# Designing a Minibinder Against the PH Domain of Oxysterol-Binding Protein 2

The binder in this post covers a mixed surface: strands carrying greasy and aromatic side chains, an exposed loop beside them, and several positively charged residues around the edges. The target is the PH domain of human oxysterol-binding protein 2, and the binder is an 89-residue minibinder. Every structure and binding effect described here is computed; none has been measured.

Target sequence: LDSFEGWLLKWTNYLKGYQRRWFVLGNGLLSYYRNQGEMAHTCRGTINLSTAHIDTEDSCGILLTSGARSYHLKASSEVDRQQWITALELAKA

Starting binder sequence: MKTLAERQDALEVESQRMLDRMRRELKKVRAQLRRRGRARMVFVHSGVRFVITARANGRVRIDALRLSTGKRERLVFDSIDAVLAHLDD

On the target, Leu8, Leu9, Tyr18 and Arg20 lie in strands, while Tyr14, Leu15 and Lys16 sit in the loop. A second edge runs through Ser59, Cys60 and Ala75 to Ser77. The binder's helix 1 spans the strands and that second edge. Its strands 2 to 4 cover the loop, and the end of helix 2 reaches Lys16, Arg34 and Arg44.

Each design below is compared with the current lead, which at first is the starting binder.

## 1. Phe50→Val + Asp88→Ser

In the binder, Phe50 on strand 2 rests against the target's Tyr14 and Leu15. Asp88, in helix 2, uses its backbone to hydrogen-bond Arg34.

Which better describes the Phe50→Val + Asp88→Ser design: a stronger predicted binder than the current lead, or a weaker one?

Prediction: Neither; it should bind equivalently, so the lead stays. Val50 keeps Leu15 but loses Tyr14, as expected of a smaller side chain. Ser88 keeps the Arg34 bond, which never depended on the side chain.

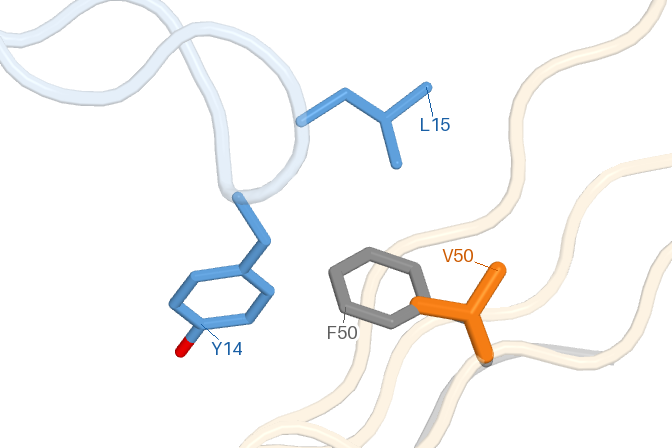
Phe50→Val, with the old side chain in gray, the new one in orange, and the target's Tyr14 and Leu15 in blue. Throughout, dashed lines are the polar contacts of just the one model drawn; some don't hold up in repeat predictions, and the text doesn't count them.

## 2. Ile62→Gly

Ile62, on the binder's strand 3, presses against the target's Leu15.

What's the predicted binding verdict on Ile62→Gly?

Prediction: Unfavorable, with much weaker binding; the lead is unchanged. The model no longer settles on a reliable pose. Glycine has no side chain to offer Leu15, and losing that greasy contact is the likely cause.

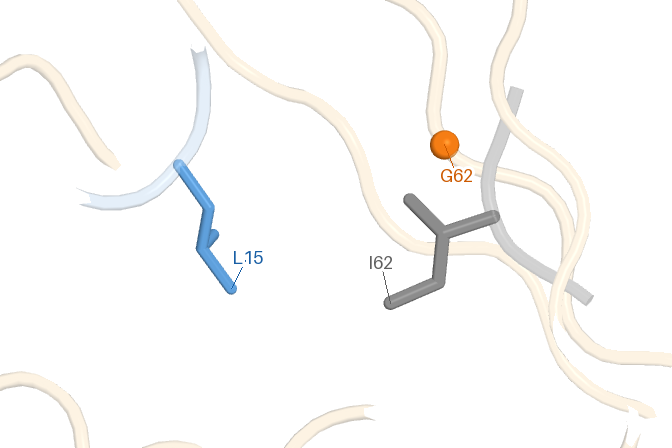
Ile62→Gly beside the target's Leu15.

## 3. Glu12→Asp + Asp89→Asn

Glu12, on helix 1, contacts the target's Leu9 and forms a salt bridge with Arg20. Asp89, at the binder's far end, has a salt bridge with Arg44 and a backbone hydrogen bond to Lys16.

What's the likely effect of Glu12→Asp + Asp89→Asn?

Prediction: Likely a loss in binding, so neither substitution is kept. Asp12 still touches Arg20, but without the salt bridge. Asn89 hydrogen-bonds Arg44 yet carries no charge to pair with it. The binder's Gln8 also loses several contacts. Weaker charge pairing probably contributes, though the two changes can't be separated.

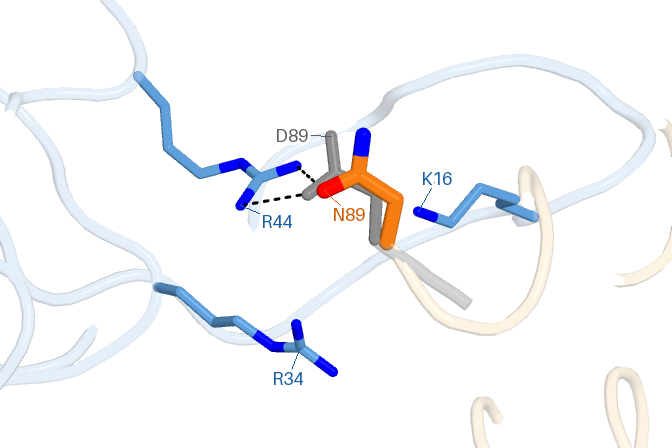
Asp89→Asn near the target's Lys16, Arg34 and Arg44.

## 4. Leu4→Pro + Phe50→Val

Leu4, near the start of helix 1, sits against the target's Cys60 and Ser77. Phe50 again covers Tyr14 and Leu15.

What happens to predicted affinity for the target when Leu4→Pro + Phe50→Val is introduced into the binder?

Prediction: Affinity rises, and both substitutions carry forward in a new lead. Pro4 keeps only Cys60, and Val50 just grazes Leu15. Elsewhere, the binder's Leu11 gains Tyr18 and Met18 gains Leu15, while Leu75 and Phe77 each lose a contact. This mixed tally doesn't clearly explain the gain, nor does it show which substitution matters.

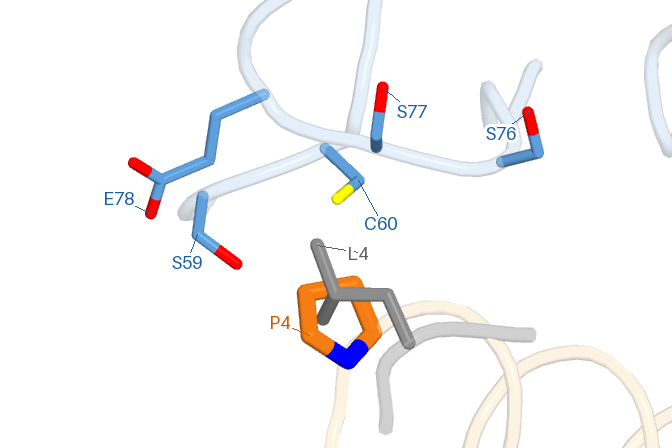
Leu4→Pro near the target's Ser59, Cys60, Ser76, Ser77 and Glu78.

## 5. Ser15→Asn + Glu73→Arg

Ser15, on helix 1, hydrogen-bonds the backbone of the target's Tyr18 through its side chain. Glu73, on strand 4, does the same with the backbone of Tyr14, and also leans on Asn13 and Tyr14.

Is the Ser15→Asn + Glu73→Arg design a stronger predicted binder than the current lead, or a weaker one?

Prediction: A much weaker one, so the lead stands. No trustworthy pose emerges, leaving no new contacts to read. Reversing the charge at position 73 is a plausible cause, but the larger side chain at 15 could also contribute.

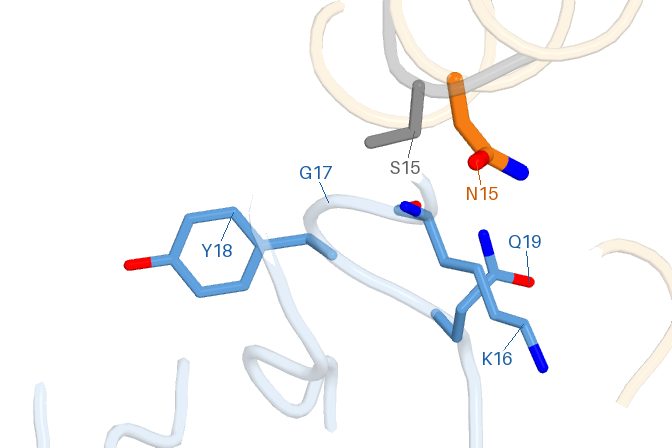
Ser15→Asn laid onto the earlier design's pose, near the target's Lys16, Gly17, Tyr18 and Gln19.

## 6. Leu19→Met

Leu19, further along helix 1, lies against the target's Lys16.

What's the predicted verdict on Leu19→Met?

Prediction: Favorable, with stronger binding; Met19 joins the lead. It still contacts Lys16, and the binder's Leu75 regains Asn13. Methionine's longer, more flexible side chain may suit the long lysine better, though the contacts alone reveal little.

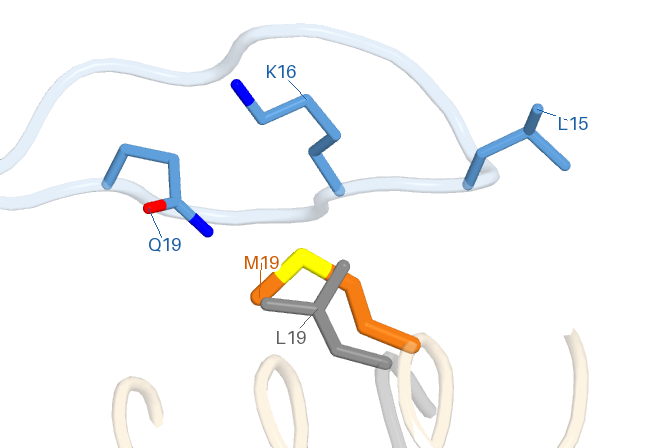
Leu19→Met near the target's Leu15, Lys16 and Gln19.

## 7. Gln8→Met + Leu75→Phe

Gln8, on helix 1, touches the target's Leu9 and Ser76, and its side chain hydrogen-bonds the backbone of Lys74 and Ala75. Leu75, on strand 4, covers Asn13 and Leu15.

What's the likely effect of Gln8→Met + Leu75→Phe?

Prediction: Likely no real change, and the lead keeps Gln8 and Leu75. Phe75 holds both of its predecessor's contacts, whereas Met8 makes no lasting contact at all. The contacts don't explain why that loss costs so little.

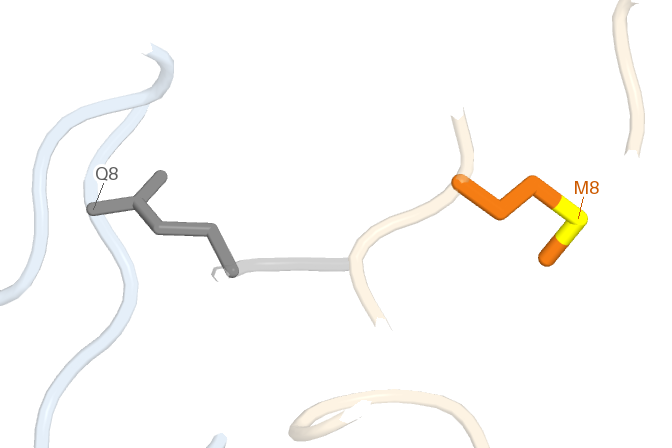
Gln8→Met, with the old binder laid onto the new pose and no target residue close enough to draw.

## 8. Glu73→His + Leu87→Gln

Glu73 still holds Asn13 and Tyr14. Leu87, on helix 2, only skims the target's Leu15 and Lys16.

What happens to predicted affinity when Glu73→His + Leu87→Gln is introduced?

Prediction: Affinity falls sharply, and the lead is unchanged. The binder adopts a different pose, with His73 against Trp11 and Tyr18 and Gln87 against Arg69. Losing the acid at 73 may be part of the problem, but the shifted pose makes it hard to assign blame.

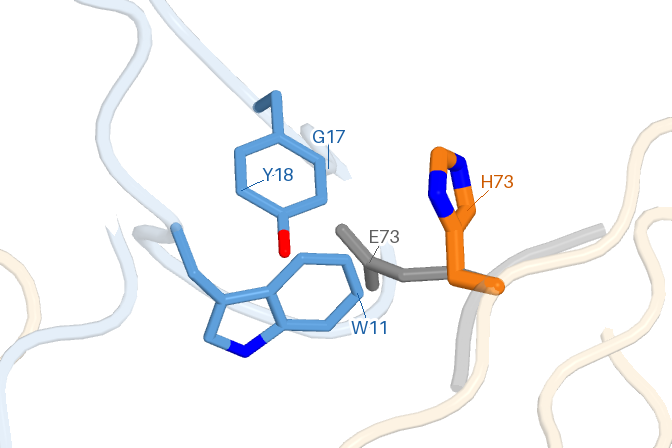
Glu73→His near the target's Trp11, Gly17 and Tyr18, with the old binder laid onto the new pose.

## 9. Ala64→Ser + Leu87→Ile

Ala64, on strand 3, sits against the target's Tyr14. Leu87 has the same light touch on Leu15 and Lys16.

Would Ala64→Ser + Leu87→Ile be better described as a stronger predicted binder than the current lead, or a weaker one?

Prediction: Neither; the two should bind equivalently, and the lead stays. Ser64 keeps Tyr14, and Ile87 still brushes Lys16. Both replacements are close in size to the originals, which probably explains the small effect.

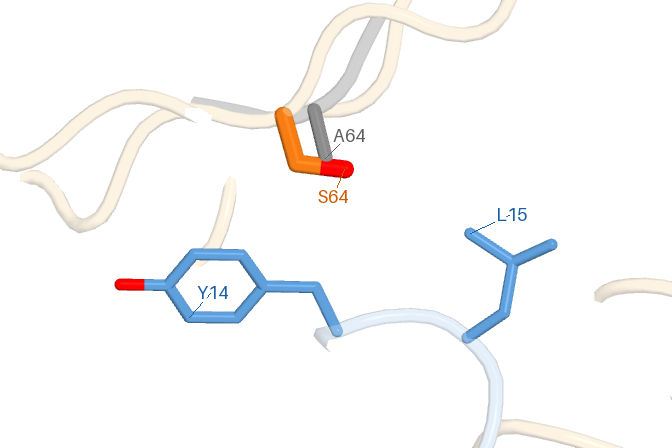
Ala64→Ser near the target's Tyr14 and Leu15.

## 10. Leu87→Arg

Here Leu87, lightly placed by Leu15 and Lys16, changes alone.

What's the predicted binding verdict on Leu87→Arg?

Prediction: Unfavorable, with far weaker binding; Leu87 remains. The model gives no dependable pose. Arginine brings a positive charge close to the target's own positive Lys16, so repulsion is a reasonable inference.

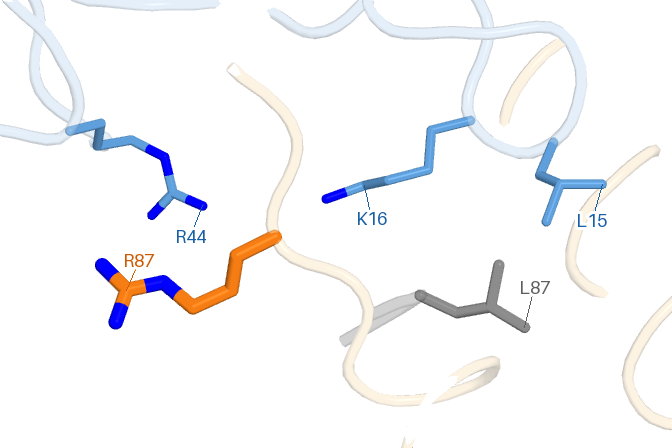
Leu87→Arg laid onto the earlier design's pose, near the target's Leu15, Lys16 and Arg44.

## 11. Lys71→Arg + Leu75→Val

Lys71, on strand 4, lightly brushes the target's Tyr14. Leu75 covers Asn13 and Leu15.

What's the likely effect of Lys71→Arg + Leu75→Val?

Prediction: Likely a loss in binding, so the lead stays. Arg71 behaves much as lysine did, but Val75 no longer holds a stable contact. Valine is probably too short here, though the paired change leaves some doubt.

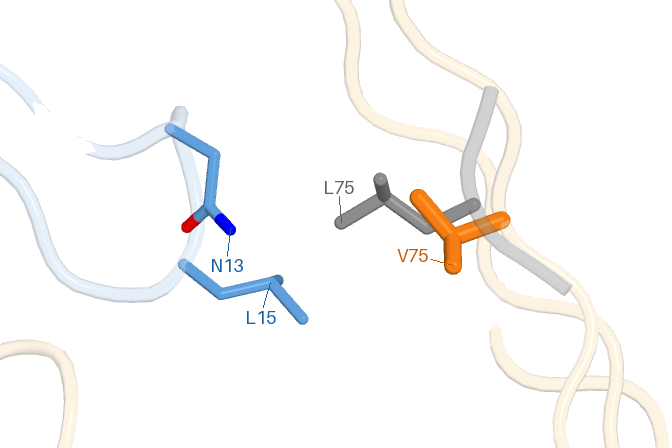
Leu75→Val near the target's Asn13 and Leu15.

## 12. Arg7→Glu + Gln8→Phe

Arg7, on helix 1, just reaches the target's Ser59. Its neighbor Gln8 touches Leu9 and Ser76 and hydrogen-bonds the backbone of Lys74 and Ala75.

What happens to predicted affinity with Arg7→Glu + Gln8→Phe in the binder?

Prediction: Affinity rises, and both substitutions enter the lead. Glu7 hydrogen-bonds Ser59. Phe8 spreads over Leu8, Leu9, Lys74, Ala75 and Ser76, while the binder's Ala5 gains a backbone-to-backbone hydrogen bond with Ser76. The broad aromatic contact with the leucines likely helps, but Glu7 may share the credit.

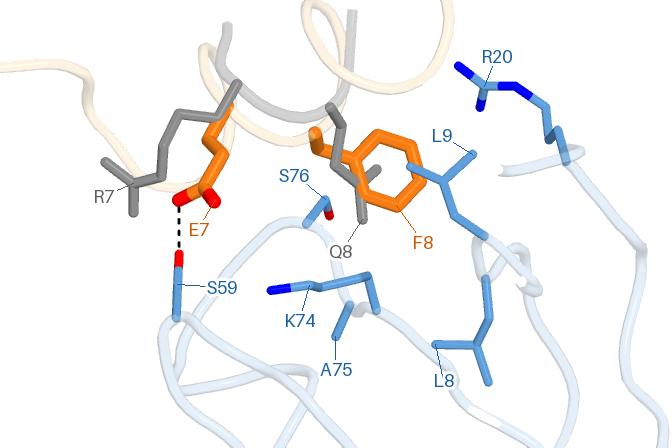
Arg7→Glu and Gln8→Phe near the target's Leu8, Leu9, Arg20, Ser59, Lys74, Ala75 and Ser76.

## 13. Phe8→Ile + Met18→Trp

Phe8 now covers that five-residue patch. Met18, on the same helix, rests on the target's Leu15.

Does Phe8→Ile + Met18→Trp make a stronger predicted binder than the current lead, or a weaker one?

Prediction: A far weaker one, so Phe8 and Met18 stay. Ile8 retains only Leu9. Trp18 actually gains, touching Tyr14 and Leu15 and hydrogen-bonding their backbone, but the binder's Ser15 loses its packing on Gly17 and Tyr18. The smaller side chain at 8 probably hurts; tryptophan's bulk may too.

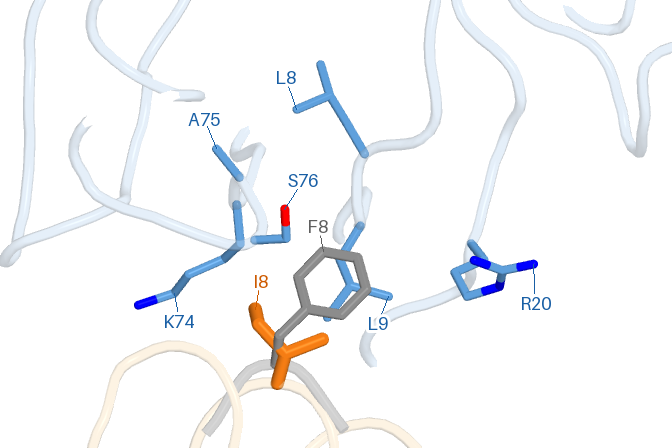
Phe8→Ile near the target's Leu8, Leu9, Arg20, Lys74, Ala75 and Ser76.

## 14. Val83→Ile

Val83, on helix 2, makes only slight contact with the target's Leu15.

What's the predicted verdict on Val83→Ile?

Prediction: Indifferent, with no real change; the lead keeps Val83. Ile83 touches Leu15 just as lightly, although the binder's Leu87 now sits more firmly against it. A little extra greasy bulk seems to add nothing decisive here.

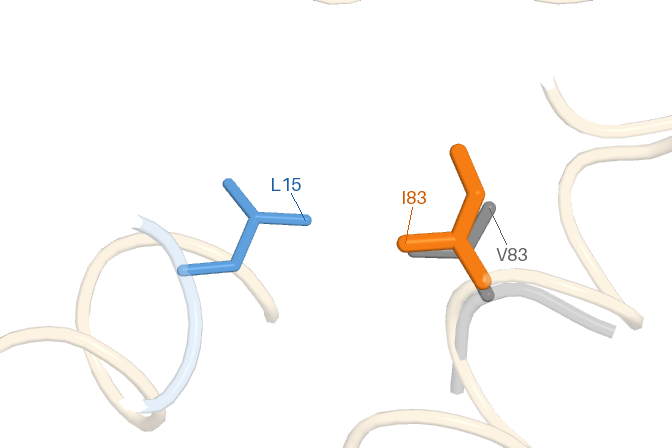
Val83→Ile near the target's Leu15.

## 15. Phe8→Trp + Val48→Ile

Phe8 covers its patch from Leu8 to Ser76, and Val48, on strand 2, sits against the target's Tyr14.

What's the likely effect of Phe8→Trp + Val48→Ile?

Prediction: Likely no real change, so the lead stands. Trp8 keeps the whole patch, adds the target's Trp7 and Arg20, and hydrogen-bonds the backbone of Lys74. Ile48 keeps Tyr14. Contacts lost by the binder's Ser15 and Phe77 may offset those additions.

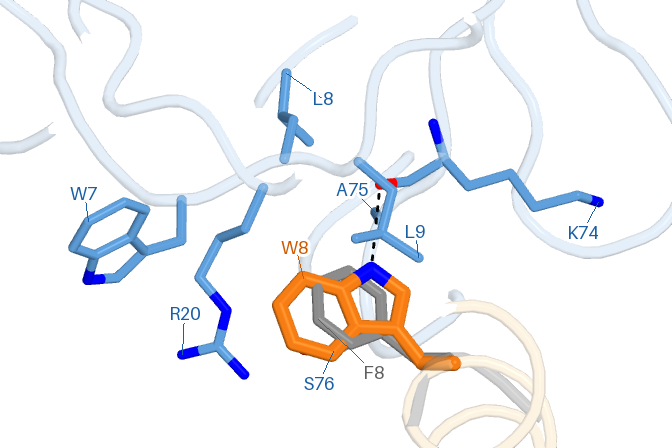
Phe8→Trp near the target's Trp7, Leu8, Leu9, Arg20, Lys74, Ala75 and Ser76.

## 16. Leu11→Phe + His86→Glu

Leu11, on helix 1, contacts the target's Leu9, Tyr18 and Lys74. His86, on helix 2, hydrogen-bonds Asn13, contacts Lys16 and also bonds it through the backbone.

What happens to predicted affinity when Leu11→Phe + His86→Glu is introduced?

Prediction: Affinity falls, and the lead is unchanged. Both new residues keep their predecessors' contacts, so the direct view doesn't explain the loss. Nearby, though, the binder's Phe8 trades Lys74 for Arg20, and Ser15 loses its packing on Gly17 and Tyr18. Phe11's added bulk may be crowding them.

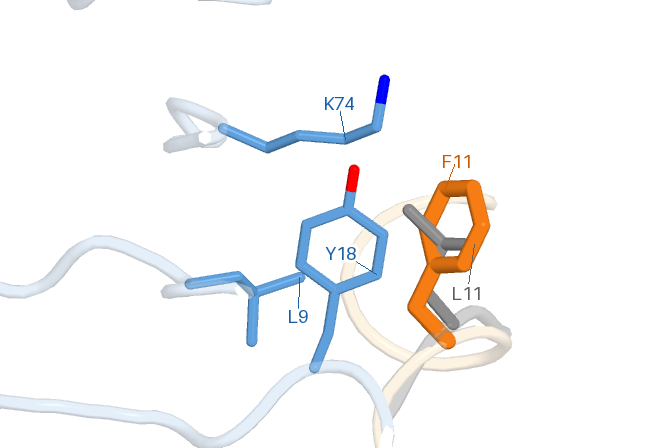
Leu11→Phe near the target's Leu9, Tyr18 and Lys74.

## 17. Ser15→Arg + Glu73→Leu

Ser15 now touches Gly17 and Tyr18 as well as hydrogen-bonding the Tyr18 backbone. Glu73 retains its grip on Asn13 and Tyr14.

Which describes Ser15→Arg + Glu73→Leu better: a stronger predicted binder than the current lead, or a weaker one?

Prediction: A much weaker one, so neither substitution is kept. Arg15 moves onto Lys16 and Gln19, while Leu73 keeps only Asn13. The binder's Glu12 loses its salt bridge with Arg20, and Met18 loses Leu15. A greasy leucine can't replace Glu73's hydrogen bond, and the positive charge placed at 15 may add to the harm.

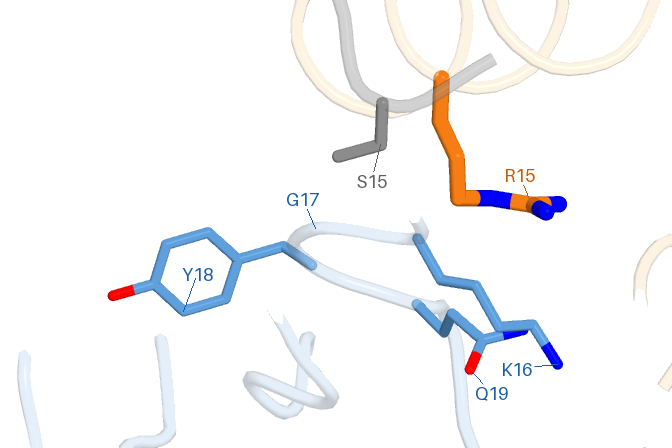
Ser15→Arg near the target's Lys16, Gly17, Tyr18 and Gln19.

## What this target wants from a binder

The best design overall is the lead set by Arg7→Glu + Gln8→Phe, which also carries Leu4→Pro, Phe50→Val and Leu19→Met. It is predicted to bind far better than the starting binder.

Final binder sequence: MKTPAEEFDALEVESQRMMDRMRRELKKVRAQLRRRGRARMVFVHSGVRVVITARANGRVRIDALRLSTGKRERLVFDSIDAVLAHLDD

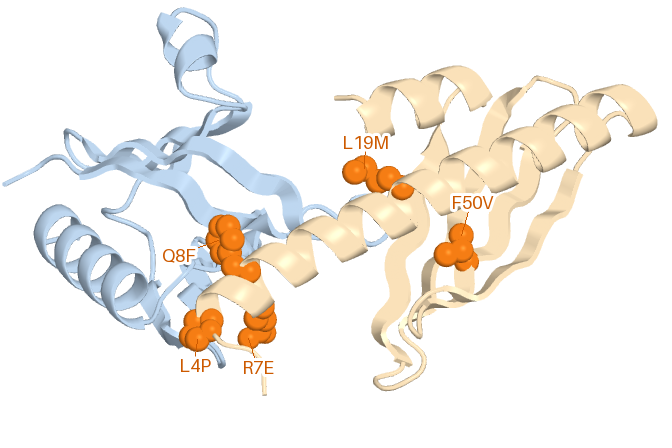
The whole final complex, with the target in pale blue, the binder in pale orange, and the side chains that differ from the start as orange spheres.

The predictions favor a greasy core around the target's Leu15. Ile62 gives the clearest case, since its change to glycine was tested alone. Position 75 seems to need reach: leucine and phenylalanine hold their contacts, while valine doesn't. Next to Lys16, methionine at 19 is favored over leucine.

At position 8, a large aromatic looks best. Phenylalanine arrived with a gain and tryptophan matched it, whereas isoleucine came with a heavy loss, although each was tested alongside another change.

Polar partners matter too. Glu73 looks hard to replace: arginine, histidine and leucine all came with large losses, always beside a second substitution. Ser15 may matter as well, but it was only ever changed together with Glu73. Keeping acids at 12 and 89, opposite Arg20 and Arg44, also looks prudent.

The main thing to avoid is positive charge near Lys16, as Leu87→Arg shows most directly. Extra bulk along the middle of helix 1 is a more tentative warning. Small, similar-sized swaps at the edges, such as Val83→Ile, appear tolerated but bring little predicted benefit.